Client: The target is a bacterial ornithine carbamoyltransferase: MMDLITLKTWSSNQVIETIEDGLAIKTEPERYKEALQGQTLAMLFQKTSTRTRASFEVGMTQLGGHAMYLDWRATNFQLADLKDEAQVLSRYADGIMARMMSHDDLLKLAGGAEVPVLNGCCDRYHPCQALGDLMTMKEVRGTLNGLHLAYVGVLNNVCNSLIAACIKTGVRITTVTPEVNGPSEDPDLMSEARVSGLLEETLDLSTAVATADFLYTDTWIDMEFFLDPAYEEEKSRRIEAFIPFQINEDLLAKTEAMVMHCLPAHKGYEVSEGVMASPRCVAVDQAENRMHIQKAILVRLLG

The starting design is a 75-residue minibinder: VSVEEAAEAVRRGNGAEALNGDSKLSGQVVLLARRMASEGQRDDAIKILEWLRDEDPSKQIRLNASMALKRALNQ

Predicted structure:
């Protein structure tokens, strides 16, 4: 039984083949219309996401299966019972996708499951996003070989997963991360990435963009805190510190890189409205490819 | 001068000479101190980051150091 909790535990071949499978599924969807015929994916959400739900639910339908939505707040799930609930759920479903706030809780759930478990996003990793992003890079350029990704923003769960995906596929990654999201910290991942020779860490944005094929950014402040008055002083401090790192038209004039954003975007903050609207921005293609790559992952885990 | 040598010079009180106004090197020292804090050298990291927040000639480096320092102090 194989899970996807983090790309750290997948081999380079598993990562590469899944990306290739995502492209194949996108190109020839009829070949896969019954790949998961009669199978059910249980989708457990502790934190809601429209795109995660829609992409998995539609993806399962397109594979001939079914996705069952479970809102953790509307169930009687409790942390002490996560292993037991996962074991019971394993008797009903052929796989579990879980979107948990805590990586540790996801590990507890996976420890009780008797079917494949797929991390739909936790505070430390977002593997489906990173795989879809590398699929998009390969789609745009025809190969991952020789590509350079520059990530600009908070060192967070998306960044961790991009680092893991890049080092498994041989893509160079430069991080420009003025701030770290504490719950996302993974010193072991960073150590592995440094040893690989593929990670560059800098606060010099001009160095990062000089050879980048793709510029990737994410929100400076999580959407749930962006309008919260209790965070207004911290928000102001982050904005002041992060403004020089904005992906804007002036920056794009200095590079030929394409722009990536995992969405939703705070236009005018980490990325300008003009850049988001530019034909050089592939954020909508990234969002579409979430579904295609997740279909590839599901076929690999459940098929 | 390596990033590690520069960070040690900052920790020992010789930061102005070691960094010599090189904002790229100062940025590298901020990142090294952030790594040091996460790898069990928290007190040394704080000392380096406090100097950079207060003394680096670059406003951007002082802001970056302040952000890293706030996180290190709150751990």
């Amino acid at each position: 039984m194989m899970d996807l909790i983090t790309l750290k535990t997948w081999s380079s071949n598993q990562v590469i083949e899944t990306i290739e499978d995502g492209l194949a599924i996108k190109t020839e969807p009829e070949r896969y219309k019954e790949a998961l015929q009669g199978q059910t994916l249980a989708m457990l959400f502790q934190k809601t996401s429209t795109r995660t739900r829609a992409s998995f639910e539609v993806g399962m339908t397109q594979l001939g299966g079914h996705a069952m939505y479970l809102d953790w707040r509307a169930t009687n799930f409790q942390l002490a019972d996560l292993k037991d609930e996962a074991q019971v759920l394993s008797r009903y479903a052929d796989g579990i996708m879980a979107r948990m706030m805590s990586h540790d809780d996801l590990l507890k759930l996976a420890g009780g499951a008797e079917v494949p478990v797929l991390n739909g996003c936790c505070d430390r990793y977002h593997p489906c996003q990173a795989l879809g992003d590398l699929m998009t890079m390969k789609e745009v350029r025809g190969t991952l070989n020789g590509l350079h990704l520059a990530y600009v923003g908070v060192l967070n769960n998306v960044c961790n997963s991009l680092i893991a995906a890049c080092i498994k596929t041989g893509v160079r990654i430069t991080t420009v991360t003025p701030e770290v999201n504490g719950p996302s910290e993974d010193p072991d991942l960073m150590s592995e990435a440094r040893v690989s020779g593929l990670l560059e860490e800098t606060l010099d944005l001009s160095t990062a963009v000089a050879t980048a094929d793709f510029l990737y950014t994410d929100t400076w402040i999580d959407m749930e805190f962006f309008l919260d008055p209790a965070y207004e002083e911290e928000k102001s401090r982050r904005i002041e510190a992060f403004i020089p790192f904005q992906i804007n038209e002036d920056l794009l004039a200095k590079t030929e890189a394409m722009v990536m954003h995992c969405l939703p975007a705070h236009k005018g903050y980490e990325v300008s409205e003009g850049v988001m609207a530019s034909p050089r921005c592939v954020a909508v293609d990234q969002a579409e490819n979430r579904m295609h790559i997740q279909k590839a992952i599901l076929v690999r885990l459940l098929g | 001068v390596s990033v590690e040598e520069a960070a040690e010079a900052v920790r020992r009180g010789n930061g102005a000479e070691a960094l010599n106004g090189d904002s790229k090197l100062s940025g590298q020292v901020v990142l090294l101190a952030r790594r040091m804090a996460s790898e069990g050298q928290r007190d040394d990291a704080i000392k380096i980051l406090e100097w950079l927040r207060d003394e680096d000639p670059s406003k951007q480096i002082r802001l970056n150091a302040s952000m890293a320092l706030k996180r290190a102090l709150n751990q």

How does it sit?

Consultant: On its third helix, Val30 and Leu31 rest against the target's Leu203, and Arg34 hydrogen-bonds to the target's Thr177. On its fifth, Leu63 and Met67 cover the target's Ala241. These structures and all binding outcomes are computed, so experiments might show something different.

Client: What about changing valine 10 to alanine and glutamate 55 to asparagine?

Consultant: Neither original residue has a steady target contact. Predicted affinity increases, and this becomes the reference, the design that further edits build on. The replacements make no lasting contact either, so the interface doesn't explain the gain.

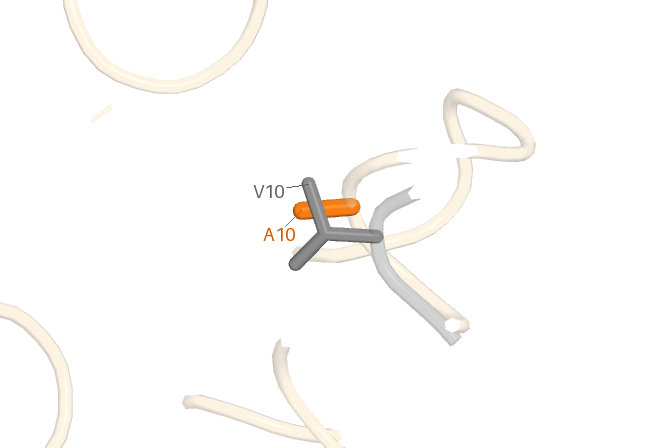
Valine 10 to alanine, with old side chains gray, new ones orange and target residues blue, though none is near enough to appear here. These views use one predicted model apiece and draw its polar contacts as dashes; the description keeps to bonds found in a majority of the models.

Client: And glycine 27 to asparagine with arginine 34 to proline?

Consultant: Gly27 grazes the target's Leu203, while Arg34 bonds to the target's Thr177 and leans on its Val180. Computed binding goes down sharply, with no reliable pose. Proline cannot make arginine's hydrogen bonds and may distort the helix, though either edit could be responsible.

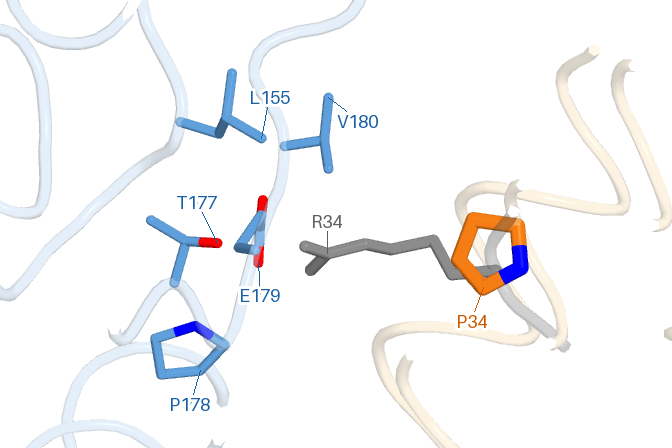
Arginine 34 to proline, overlaid on the reference pose near target Thr177 and Val180.

Client: How about arginine 34 to leucine and lysine 70 to isoleucine?

Consultant: Arg34 holds the target's Thr177, and Lys70 forms a salt bridge with its Glu234. Predicted affinity decreases greatly. The binder sits differently, with Ile70 against the target's Lys8 and Leu34 lacking a steady partner. Losing both polar links probably undermines the original placement.

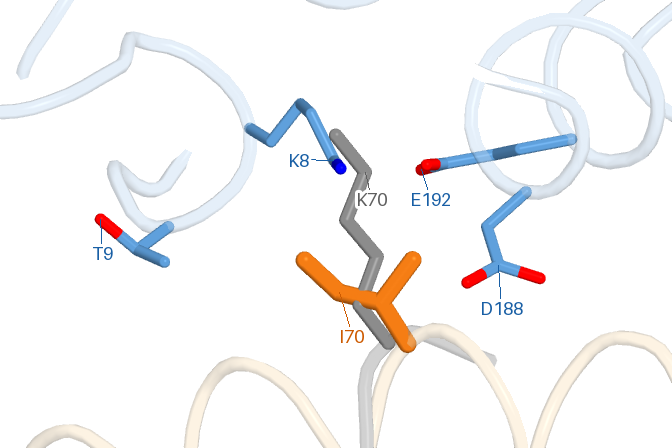
Lysine 70 to isoleucine near target Lys8 and Thr9, with the old binder overlaid on the new pose.

Client: What happens with arginine 34 to lysine and glutamate 39 to glutamine?

Consultant: Arg34's bonds include one to the backbone of target Thr177, while Glu39 only brushes target Arg194. Computed binding goes far down, and no dependable placement emerges. Lysine keeps the charge, so arginine's branched hydrogen-bonding tip may be what matters, although the second edit clouds that inference.

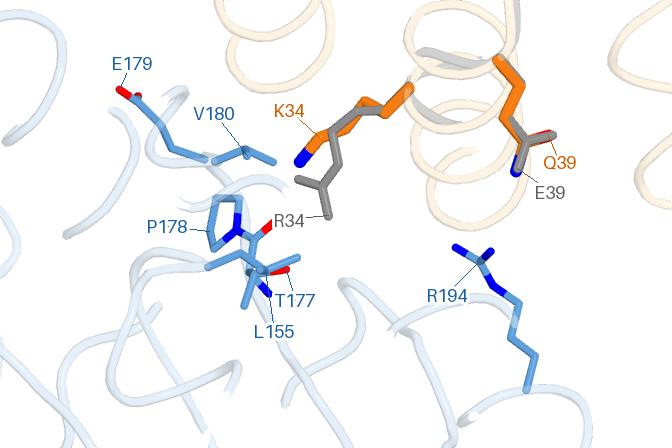
Arginine 34 to lysine and glutamate 39 to glutamine, overlaid on the reference pose near target Thr177, Val180 and Arg194.

Client: And glycine 27 to aspartate with lysine 70 to arginine?

Consultant: Gly27 lies just against target Leu203, and Lys70 pairs with target Glu234. There is a large decrease in predicted affinity, and the pose is uncertain. An added charged side chain may fit poorly beside that leucine, but this trial doesn't separate the edits.

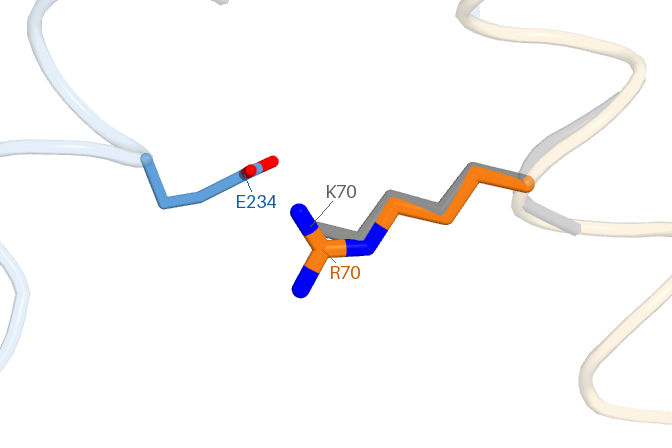
Lysine 70 to arginine, overlaid on the reference pose near target Glu234.

Client: What of lysine 24 to arginine and leucine 31 to methionine?

Consultant: Lys24 touches target Asp204, and Leu31 nestles against target Glu201, Thr202 and Leu203. Predicted affinity decreases steeply, leaving no trustworthy pose. Perhaps flexible methionine fits that stretch less well than branched leucine, or the bulkier arginine interferes.

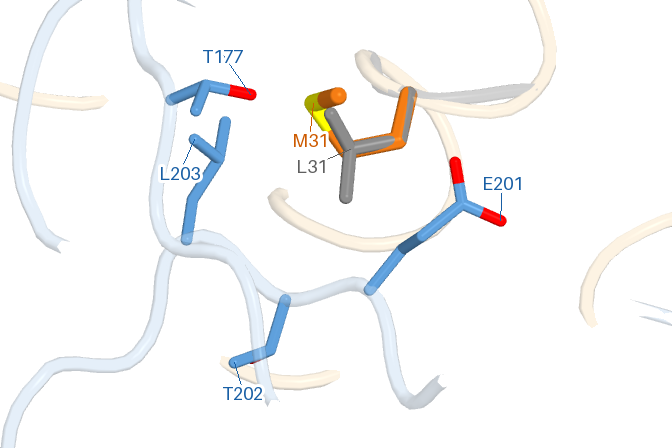
Leucine 31 to methionine, overlaid on the reference pose near target Glu201, Thr202 and Leu203.

Client: How do glutamine 60 to phenylalanine and methionine 67 to tyrosine fare?

Consultant: Gln60 bonds to the backbone of the target's Ala241 and touches its Pro244. Met67 lies against target Glu179, Ala241 and Phe242. Computed binding goes down a long way, with no clear placement. The lost hydrogen bond or crowding by the rings could be the cause.

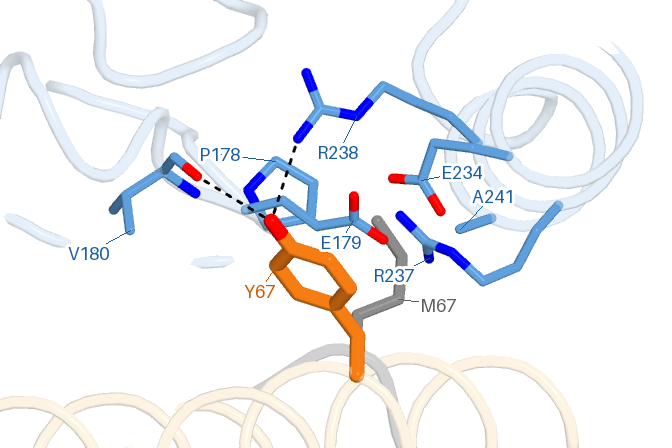
Methionine 67 to tyrosine near target Glu179, Arg237 and Ala241.

Client: And lysine 70 to arginine with glutamine 75 to methionine?

Consultant: Lys70 bridges to target Glu234, while Gln75 skims target Glu185. Computed binding goes up, and both edits join the reference. Arg70 keeps the bridge and rests against target Arg237 despite their like charges, while Met75 remains marginal. That extra packing may help. It also suggests that the binder's Asp27 was the problem earlier.

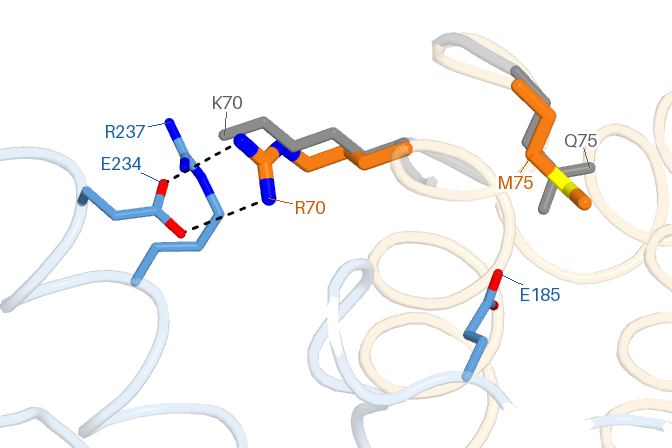
Lysine 70 to arginine and glutamine 75 to methionine near target Glu185, Glu234 and Arg237.

Client: What about leucine 31 to tyrosine and arginine 71 to tyrosine?

Consultant: Leu31 covers target Glu201 through Leu203. Arg71 touches the target's Val180 and forms a salt bridge with its Glu185. Predicted affinity decreases heavily, and the binder finds no convincing position. Plausibly a ring is too bulky at 31, and losing the bridge may add to the cost.

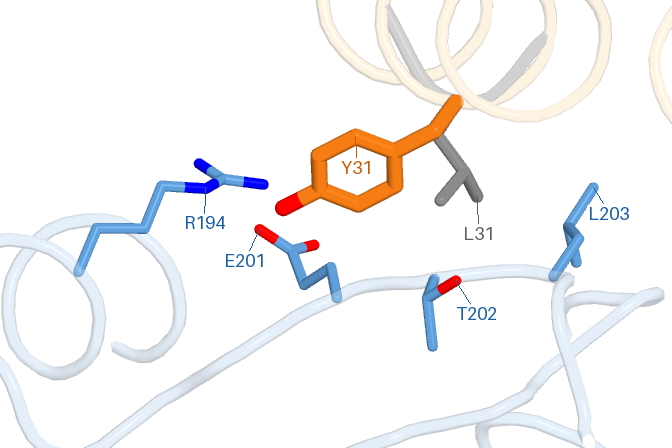
Leucine 31 to tyrosine, overlaid on the reference pose near target Arg194, Glu201 and Leu203.

Client: And glutamine 28 to asparagine with arginine 34 to tyrosine?

Consultant: Both original residues hydrogen-bond to the target's backbone, Gln28 at Glu201 and Arg34 at Thr177. Computed binding goes down sharply, with the pose unresolved. Asparagine may be too short, and tyrosine probably cannot reproduce arginine's bonds.

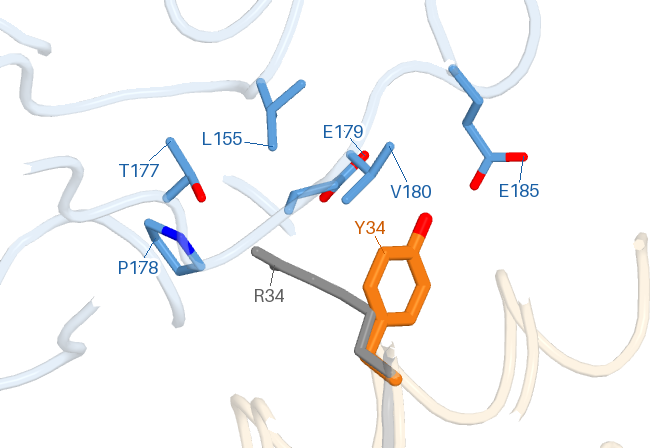
Arginine 34 to tyrosine, overlaid on the reference pose near target Thr177 and Val180.

Client: How about leucine 31 to asparagine and glutamine 60 to glutamate?

Consultant: Leu31 sits on target Glu201 through Leu203. Gln60 bonds to the target's Ala241 and touches its Pro244 and Phe245. A large decrease in predicted affinity follows, without a credible pose. Asparagine offers less nonpolar surface and glutamate cannot donate a hydrogen bond, so both may contribute.

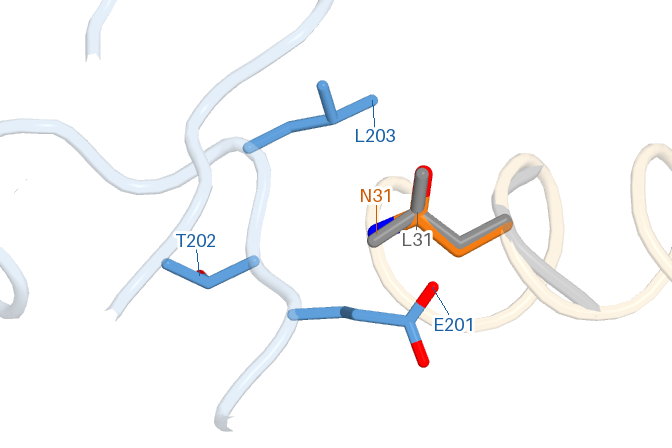
Leucine 31 to asparagine, overlaid on the reference pose near target Glu201, Thr202 and Leu203.

Client: What of asparagine 64 to phenylalanine and arginine 71 to asparagine?

Consultant: Asn64 touches target Leu203, and Arg71 meets target Val180 and Glu185. Predicted affinity increases, and the reference takes both edits. Phe64 settles against target Pro178, Leu203 and Phe245, while Asn71 hydrogen-bonds to target Glu185. Elsewhere, binder Glu39 gains a salt bridge to target Arg194, while binder Gln28 and Gln60 lose their holds on target Glu201 and Pro244, respectively. Covering a nonpolar patch with the ring likely helps, though neither edit is isolated.

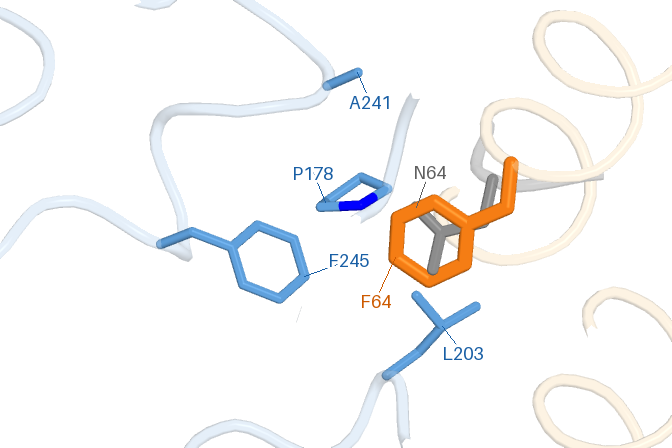
Asparagine 64 to phenylalanine near target Pro178, Leu203 and Phe245.

Client: And serine 2 to threonine with leucine 49 to phenylalanine?

Consultant: Neither original residue consistently touches the target. Computed binding goes up, making this the reference. The new residues have no steady partners either, so contacts offer no explanation.

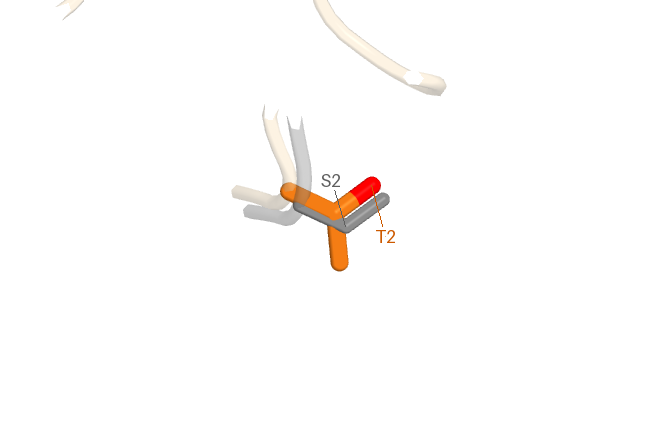
Serine 2 to threonine, with no target residue close enough to show.

Client: What about leucine 31 to phenylalanine and lysine 59 to glutamate?

Consultant: Leu31 still covers target Glu201 through Leu203, and Lys59 forms a salt bridge with target Glu240. Predicted affinity decreases greatly, and the placement is unreliable. The charge reversal may bring repulsion, and the ring may not fit.

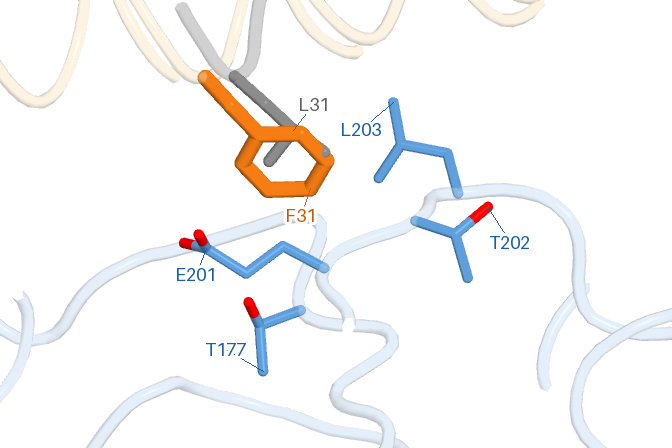
Leucine 31 to phenylalanine near target Thr177, Glu201, Thr202 and Leu203.

Client: And leucine 31 to phenylalanine with glutamine 60 to tryptophan?

Consultant: Leu31 has those same partners, while Gln60 now only grazes target Ala241, Pro244 and Phe245. Computed binding goes far down, again with no settled pose. Suspicion falls on the shared Phe31, though bulky tryptophan could also hurt.

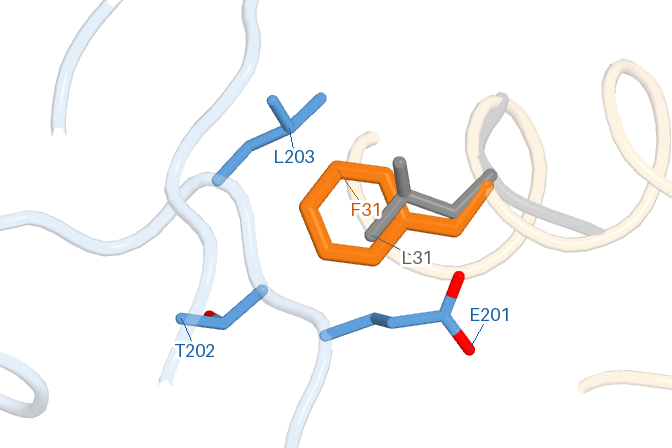
Leucine 31 to phenylalanine, overlaid on the reference pose near target Glu201, Thr202 and Leu203.

Client: Which design comes out best?

Consultant: The current reference, with predicted affinity far above the start: VTVEEAAEAARRGNGAEALNGDSKLSGQVVLLARRMASEGQRDDAIKIFEWLRDNDPSKQIRLFASMALRNALNM

It carries Thr2, Ala10, Phe49, Asn55, Phe64, Arg70, Asn71 and Met75, and its interface is modelled with confidence.

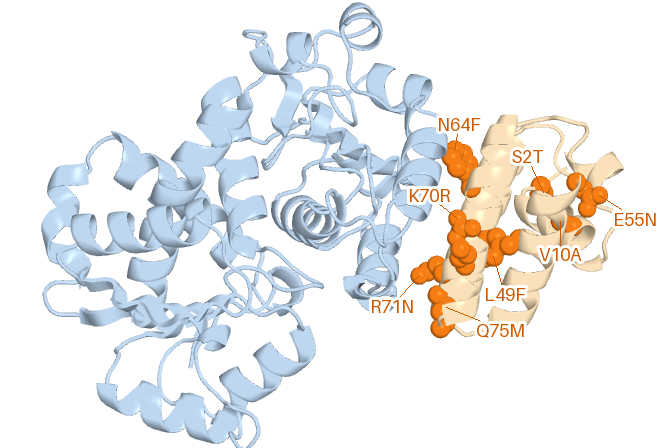
The final complex, with the target pale blue, the binder pale orange and changed side chains as orange spheres.

Client: What does this target want from a binder?

Consultant: The predictions favor nonpolar cover around the target's Leu203, from the binder's Val30, Leu31 and Phe64, and over the target's Ala241, from the binder's Leu63 and Met67. They also favor arginine at 34, hydrogen-bonded to target Thr177. Around that core, binder Lys24, Glu39 and Lys59 meet opposite charges at target Asp204, Arg194 and Glu240, and binder Asn71 offers a hydrogen bond to target Glu185.

The edits come in pairs, so individual blame is uncertain. Still, the predictions argue against replacing the binder's Leu31 or Arg34, even conservatively, putting asparagine or aspartate at 27, reversing the charge at 59, or placing rings or glutamate at 60.